An exposed tryptophan and a proline, surrounded by arginines and acidic side chains, pose a mixed chemical problem: a binder must cover a small nonpolar patch while accommodating charges of both signs. This site spans helices and loops of a glutaredoxin from Actinomycetes, and the binder is an antibody Fv.

Target sequence: MHDNDSDARVDRLTVYGASWCPDVRRSRALLDRTGIDYDYVDVEADSAAEERVRALQNGARRIPTLLWPDGSHLVEPSDDELSARLV

Starting design: VH: QVQLVQSGAEVKKPGSSVKVSCKASGGTSRDYSVSWVRQAPGQGLEYLGYIVTKRGYTNYNEKFKGRVTITADKSTSTAYMELSSLRSEDTAVYYCARGSGGLYIDLFRMDVWGQGTMVTVSS VL: DVVMTQSPLSLPVTLGQPASISCRSSQSLLLSDGINQLNWFQQRPGQSPRRLIYKASNRDSGVPDRFSGSGSGTDFTLKISRVEAEDVGVYYCMQALRSLRTFGQGTKLEIK

Predicted complex (target, then binder):
């Protein structure tokens, strides 16, 4: 049985964003300092990724959007919120 | 040299909507953002939100609870800010701002400002 | 939200004397690349805001060298080495750490 294409789970922490976004740069800097392996997906280069971001936000496209393998996600987290999730 | 020209002053009744335009001229038309900022009489500057014009990405100050909508028309080099369900507290000068260059890596520069649009909300 | 706090809110200055405006943020504005995401704006009476300083210390084009910005992290300062009559107005700091910007309350500079 295959997963729904738009709802497919990720294998590890995935950050959806765009390089122009200060909030994306900030959250990635935190992740890089922790040494956690994660995937980065540019929503401007990947229309399926942009659609997934919108599906998680009732149509909004706020970035960064961070998606974990368990299906939970964060949208535009503060560094405190992201740090708490990484513990 | 980029110049931003905004639409004229408006007088509105509570509960109505206003749509302010911001037309860019004299610059290049590529990847940029347009920010909207307001200033109530005698008060400081308040950031409303932005649009990244390439794909229409927007984000808004939560204070307005979905009352603000920012759009852009690339064919006319014009951005718009619409504020609905107007209240007397929305009386302010509304500014647009963007970067002066078309190829800058930092899309969120605010070095060029429109002249401002006075919106007065009264019964 | 990133809260920006300016002091003083009112700054009377004698012509030709220095002026100093403080701006503090509730979070560090320093990114891992060593660049502080802090801008300064000037608003002369009856005019639109004008950017003076970006990335904490870089003067914008056409800004006189009597204006300088300094500071890092959470504490920033705008200095005017010798105030001129044309410097009257309100000065704002603004964080650019987040895409949704926030401004300080403003500092009104007046000639006394």

All structures and binding outcomes here are computed, and none has been tested by experiment. Numbering is sequential along each chain. Antibody residues are marked heavy or light, and unmarked residues belong to the target. Each step mutates the baseline, the best design so far.

## Step 1

Heavy Asn59→Asp alters a CDR-H2 hydrogen bond partner of Glu76, and heavy Phe108→Leu replaces a CDR-H3 ring lying against Trp20 and Pro22. Predicted affinity decreases sharply, and no reliable pose emerges. Repulsion between carboxylates and lost aromatic packing could both contribute.

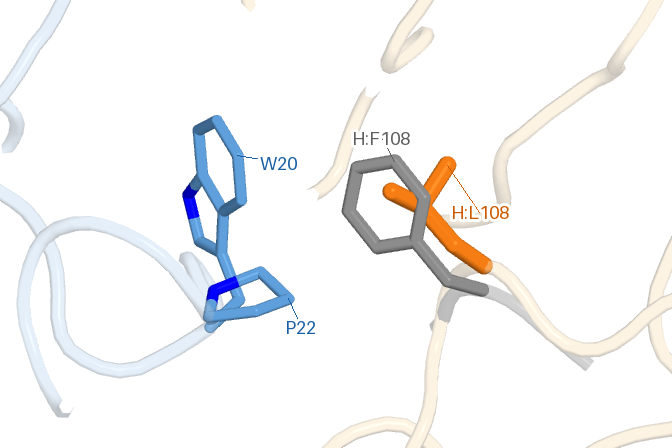
Heavy Phe108→Leu overlaid on the earlier pose near Trp20 and Pro22, with the old side chain gray, the new orange and target residues blue. Each close-up shows one of several predicted models, with close polar atoms joined by dashes; a bond that most other predictions lack is treated as absent in the text.

## Step 2

Light Ser32→Glu changes a CDR-L1 residue grazing Ala29, while light Arg98→Gln removes a CDR-L3 charge pressed against Arg26. The variant is predicted to bind more weakly. Its placement is uncertain, so contacts cannot explain why.

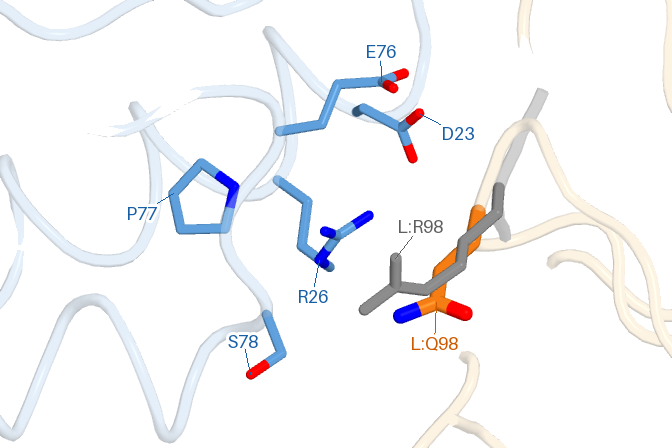
Light Arg98→Gln near Asp23, Arg26 and Glu76.

## Step 3

Heavy Tyr57→Ile replaces a CDR-H2 residue that touches Trp20, Val43 and Arg61 and hydrogen bonds to Glu50; light Leu97→Phe enlarges a neighbor of Arg26. Predicted binding is far worse, with no dependable pose. Isoleucine may be a poor substitute for the ring and hydroxyl, though its effect is not isolated.

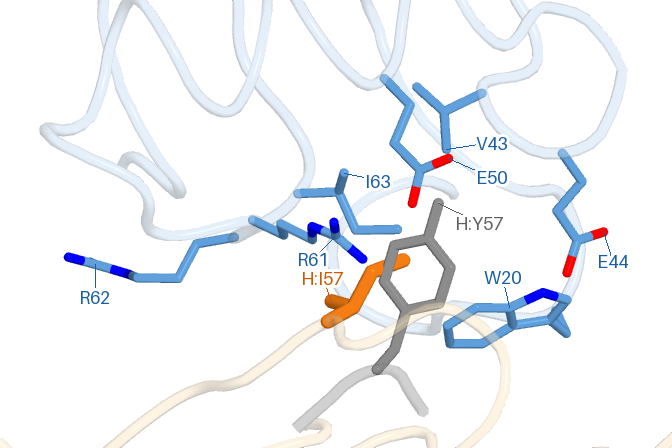
Heavy Tyr57→Ile among Trp20, Val43, Glu50 and Arg61.

## Step 4

Heavy Tyr57→Gln and light Leu97→Arg revisit the same contacts around Trp20 and Arg26, respectively. Predicted affinity decreases. The binding geometry is unresolved, but losing the ring and placing a cation beside Arg26 are plausible costs.

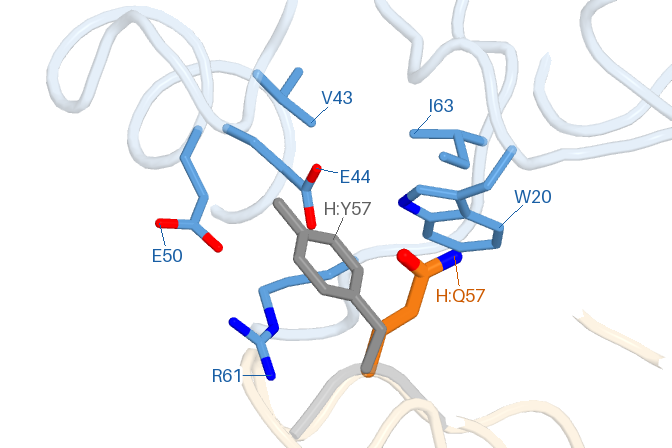
Heavy Tyr57→Gln overlaid on the earlier pose near Trp20, Glu50 and Arg61.

## Step 5

Light Ser32→Met lengthens the side chain that just reaches Ala29. This design is predicted to bind more tightly and becomes the baseline. Methionine settles against Ala29, suggesting that its flexible, nonpolar chain fills space along the helix that serine leaves open.

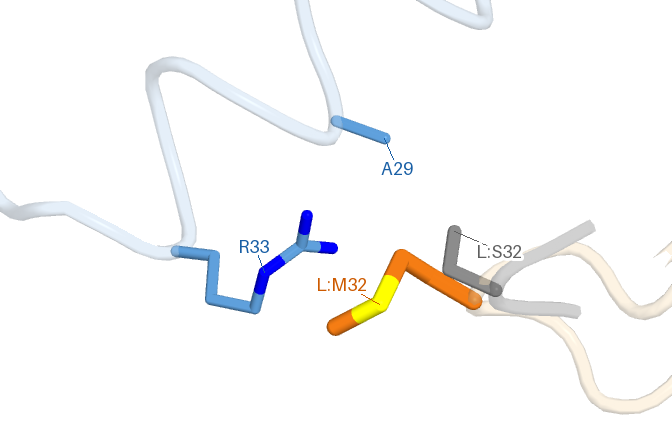
Light Ser32→Met beside Ala29 and Arg33.

## Step 6

Light Leu97→Glu changes the contact with Arg26, and light Ser99→Tyr replaces a residue that touches Pro22 and hydrogen bonds to Asp23 through backbone and side chain. A large decrease in predicted affinity follows, without a trustworthy pose. Tyrosine may be too bulky for serine's polar niche.

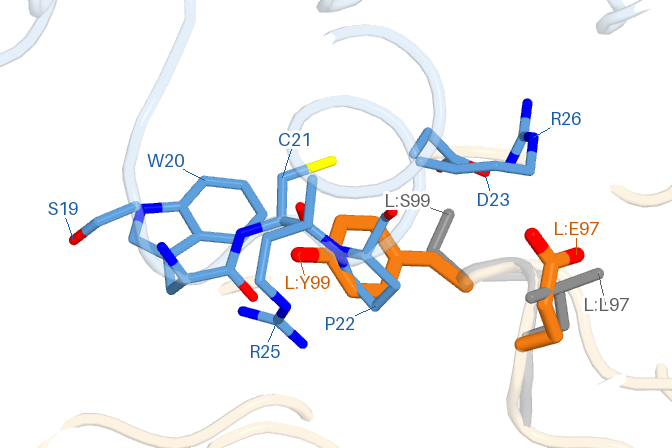
Light Ser99→Tyr and Leu97→Glu overlaid on the earlier pose near Pro22, Asp23 and Arg26.

## Step 7

Heavy Tyr57→Arg and heavy Asn59→Phe replace, respectively, the ring against Trp20 and Arg61 and the amide bonded to Glu76. The pair is predicted to bind worse. The antibody docks differently: the arginine meets Ile36 and the Thr34 backbone, while the phenylalanine finds no lasting partner. The original residues probably help set the orientation.

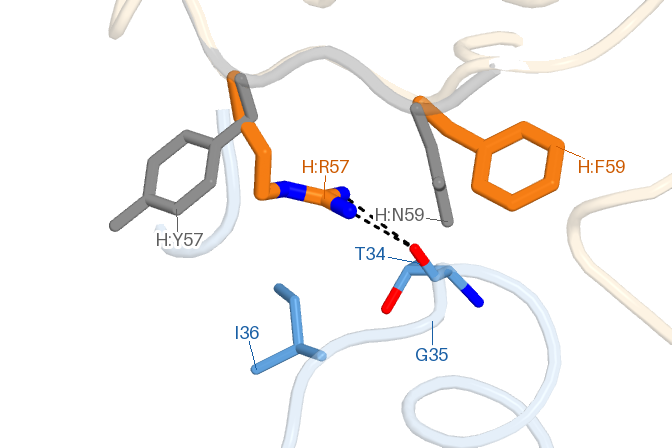
Heavy Tyr57→Arg and Asn59→Phe with Thr34 and Ile36, the old binder overlaid on the new pose.

## Step 8

Heavy Gly56→Asp adds a side chain where the backbone bonds to Arg61, and heavy Leu107→Ile reshapes a contact with Trp20. Predicted affinity increases, and both mutations are kept. Both contacts persist. Heavy Tyr57 gains a hydrogen bond to the Ile63 backbone and the heavy Thr58 backbone gains one to Arg62, although heavy Tyr104 leaves Trp20. A better seated CDR-H2 may explain the gain.

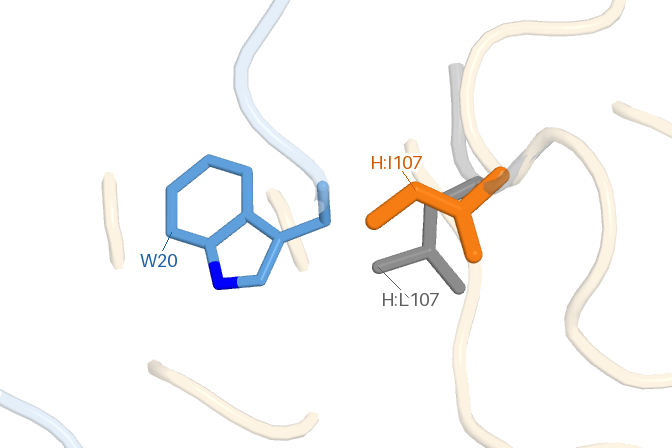
Heavy Leu107→Ile beside Trp20.

## Step 9

Heavy Ser33→Ala, at a CDR-H1 position without stable target contact, accompanies light Leu31→Asp, at one resting on Arg25. The result is predicted to bind better and is carried forward. Neither new residue steadily touches the target, so the benefit may be indirect. Hydrogen bonds form from the light Leu97 backbone to Arg26 and from light Arg98 to the Glu76 backbone, while some heavy chain contacts lapse.

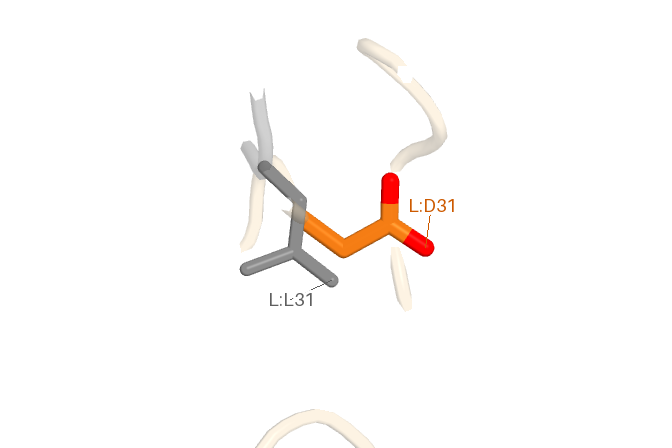
Light Leu31→Asp, the old binder overlaid on the new pose, with no target residue close enough to draw.

## Step 10

Heavy Tyr57→Lys replaces the ring now against Trp20, Arg62 and Ile63; light Met32→Ile branches the side chain against Arg25 and Ala29. The variant is predicted to bind much more weakly and cannot be placed reliably. Packing may suffer at both sites.

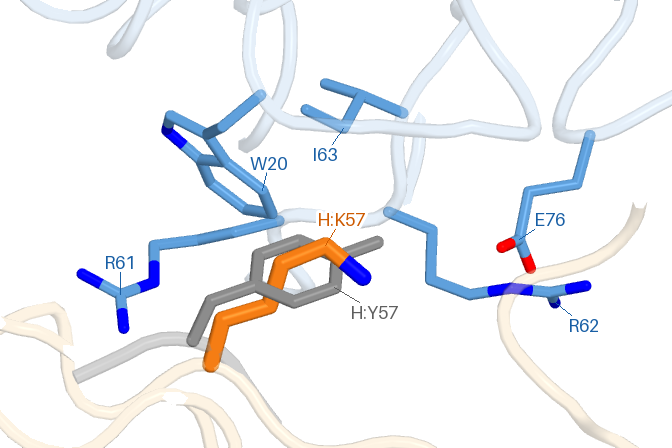
Heavy Tyr57→Lys near Trp20, Arg62 and Ile63.

## Step 11

Light Gln27→His alters a CDR-L1 residue that brushes Ser78. Predicted affinity decreases. Histidine only skims Asp80, light Met32 leaves Ala29, and light Leu97 loses its bond to Arg26. These losses seem to outweigh added packing on Trp20 and Pro22.

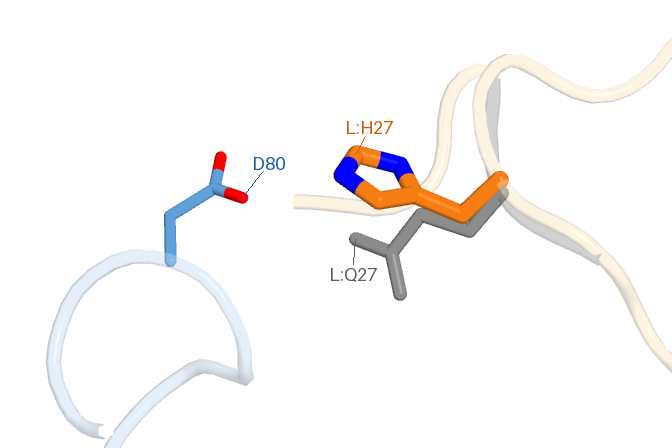
Light Gln27→His near Asp80, the old binder overlaid on the new pose.

## Step 12

Heavy Arg55→Asn shortens a CDR-H2 residue that lies against Trp20 and forms a salt bridge with Glu44. Predicted binding is far weaker. Asparagine hydrogen bonds to Glu44 and, through its backbone, to Arg61, while heavy Lys54 takes over the salt bridge. Arginine's value therefore probably lies in combining charge with packing.

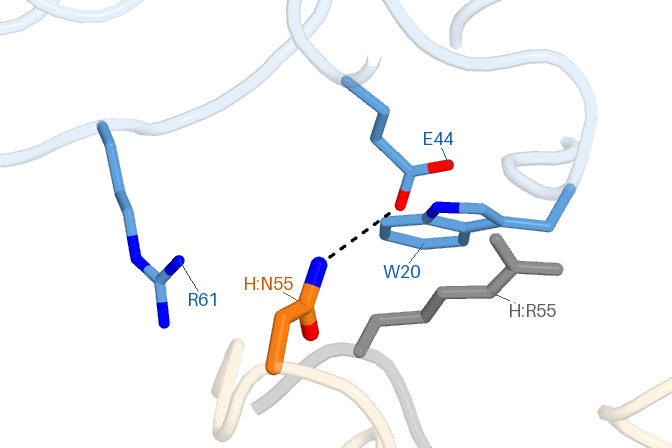
Heavy Arg55→Asn with Trp20, Glu44 and Arg61.

## Step 13

Heavy Arg55→Tyr changes the same partner of Trp20 and Glu44, and light Arg98→Trp replaces the cation near Arg26 that bonds to the Glu76 backbone. Predicted affinity decreases steeply. Tyrosine contacts Trp20 and Glu44 and makes a backbone bond to Arg61; tryptophan lies against Arg26 and Ser78. Packing apparently cannot replace the salt bridge, though the tryptophan may share responsibility.

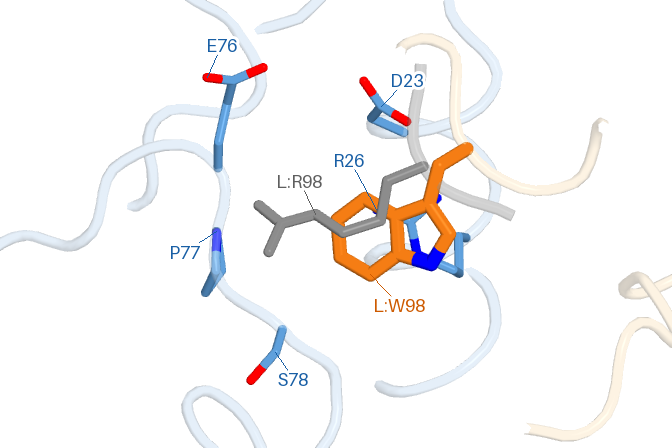
Light Arg98→Trp near Arg26, Glu76 and Ser78.

## Step 14

Heavy Tyr57→Arg replaces the ring against Trp20, Arg62 and Ile63, while heavy Asn59→Asp charges a residue touching Arg62 and Glu76. The design is predicted to bind far worse. Arginine forms a salt bridge with Glu50 and aspartate with Arg62, but they also approach the like charges of Arg61 and Glu76, respectively, which may cancel the benefit.

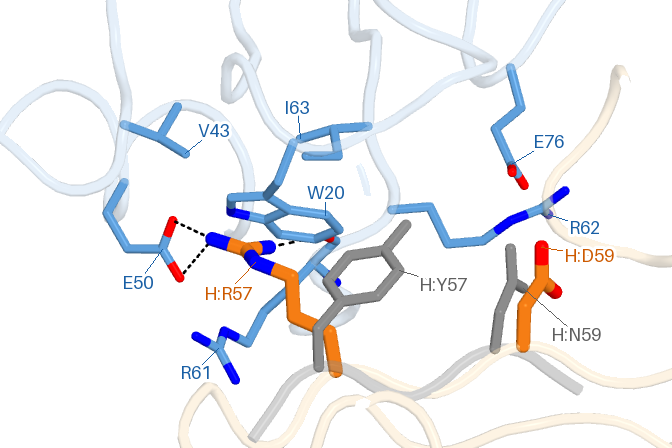
Heavy Tyr57→Arg and Asn59→Asp among Trp20, Glu50, Arg61, Arg62 and Glu76.

## Step 15

Heavy Tyr50→Phe removes the hydroxyl from a marginal neighbor of Asp23, and heavy Arg55→Gly deletes the side chain serving Trp20 and Glu44. Much weaker binding is predicted, with no credible pose. Loss of the arginine is the likelier cause, given step 12.

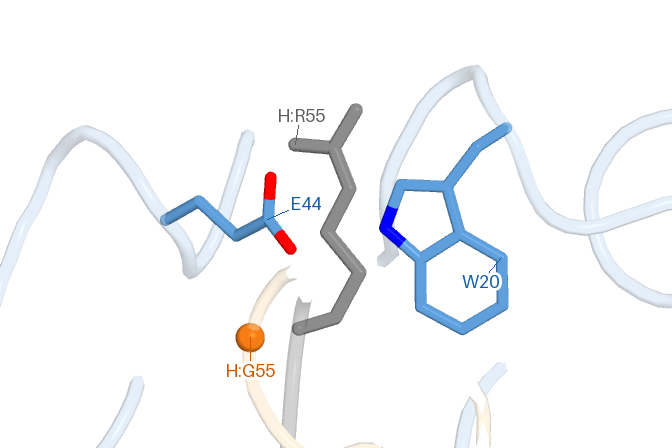
Heavy Arg55→Gly overlaid on the earlier pose near Trp20 and Glu44.

## Step 16

Heavy Tyr50→Arg and heavy Tyr57→Arg replace one ring at the edge of Asp23 and another against Trp20, Arg62 and Ile63. Predicted affinity decreases greatly, leaving the geometry uncertain. Extra cations may be poorly tolerated near Arg61 and Arg62.

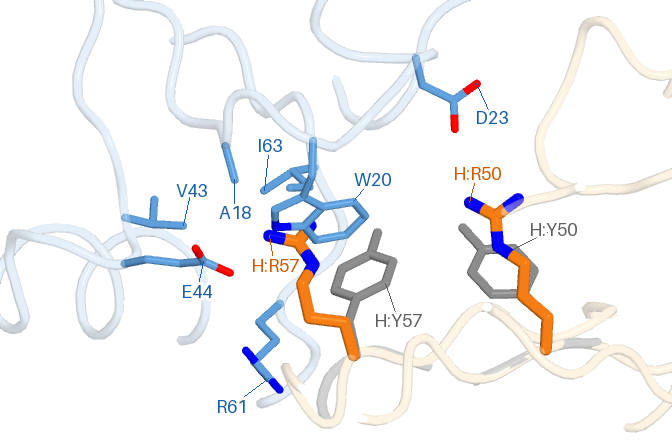
Heavy Tyr50→Arg and Tyr57→Arg overlaid on the earlier pose near Trp20, Asp23 and Arg61.

## Step 17

Light Ala96→Gly trims a residue with no persistent target contact, and light Arg98→Ser shortens the one near Arg26 that bonds to the Glu76 backbone. Tighter binding is predicted, and both mutations are retained. Glycine grazes Pro22, serine hydrogen bonds to Arg26, and heavy Tyr57 and heavy Thr58 gain bonds to Arg62. Exchanging repulsion for a hydrogen bond is a plausible reason, although the glycine may also contribute.

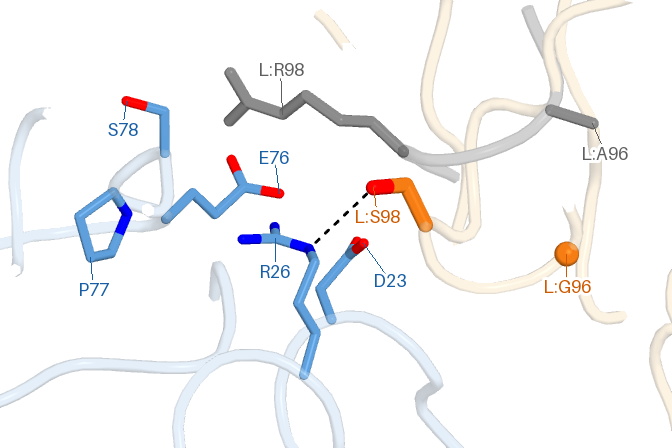
Light Arg98→Ser and Ala96→Gly near Asp23, Arg26 and Glu76.

## The resulting interface

Step 17 yields the best design, predicted to bind far more tightly than the start. It carries heavy Ser33→Ala, Gly56→Asp and Leu107→Ile, with light Leu31→Asp, Ser32→Met, Ala96→Gly and Arg98→Ser.

Final design: VH: QVQLVQSGAEVKKPGSSVKVSCKASGGTSRDYAVSWVRQAPGQGLEYLGYIVTKRDYTNYNEKFKGRVTITADKSTSTAYMELSSLRSEDTAVYYCARGSGGLYIDIFRMDVWGQGTMVTVSS VL: DVVMTQSPLSLPVTLGQPASISCRSSQSLLDMDGINQLNWFQQRPGQSPRRLIYKASNRDSGVPDRFSGSGSGTDFTLKISRVEAEDVGVYYCMQGLSSLRTFGQGTKLEIK

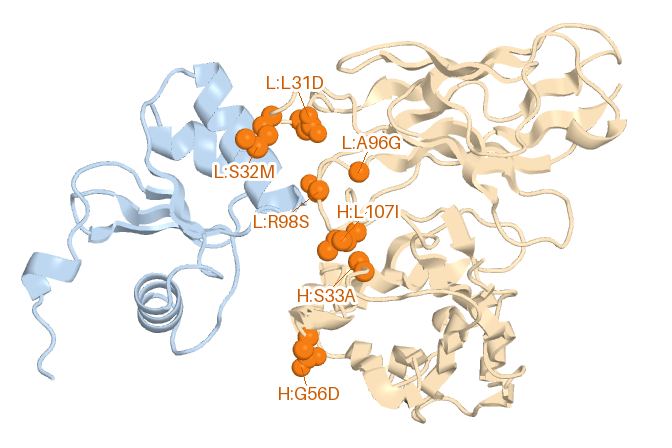
The final complex, with the target pale blue, the binder pale orange and side chains that differ from the start as orange spheres.

The predictions favor enclosing Trp20 with nonpolar side chains at heavy 52, 107 and 108, together with heavy Arg55, which also pairs with Glu44, and heavy Tyr57, which also hydrogen bonds to Arg62 and Ile63. A neutral amide at heavy 59 suits Glu76.

On the light chain, they favor small hydroxyl side chains at 98 and 99 for Arg26 and Asp23, leucine at 97 against Arg26, and methionine at 32 along Arg25, Arg28 and Ala29. In the final model, light Asp31 and light Asp33 pair with Arg25, and light Gln27 bonds to Asp79.

They disfavor replacing heavy Arg55 or light Gln27. On the less direct evidence of paired mutations, they also disfavor replacing heavy Tyr57, putting aromatic bulk at light 97 to 99, and adding a charge that gains a salt bridge only by approaching a like charge.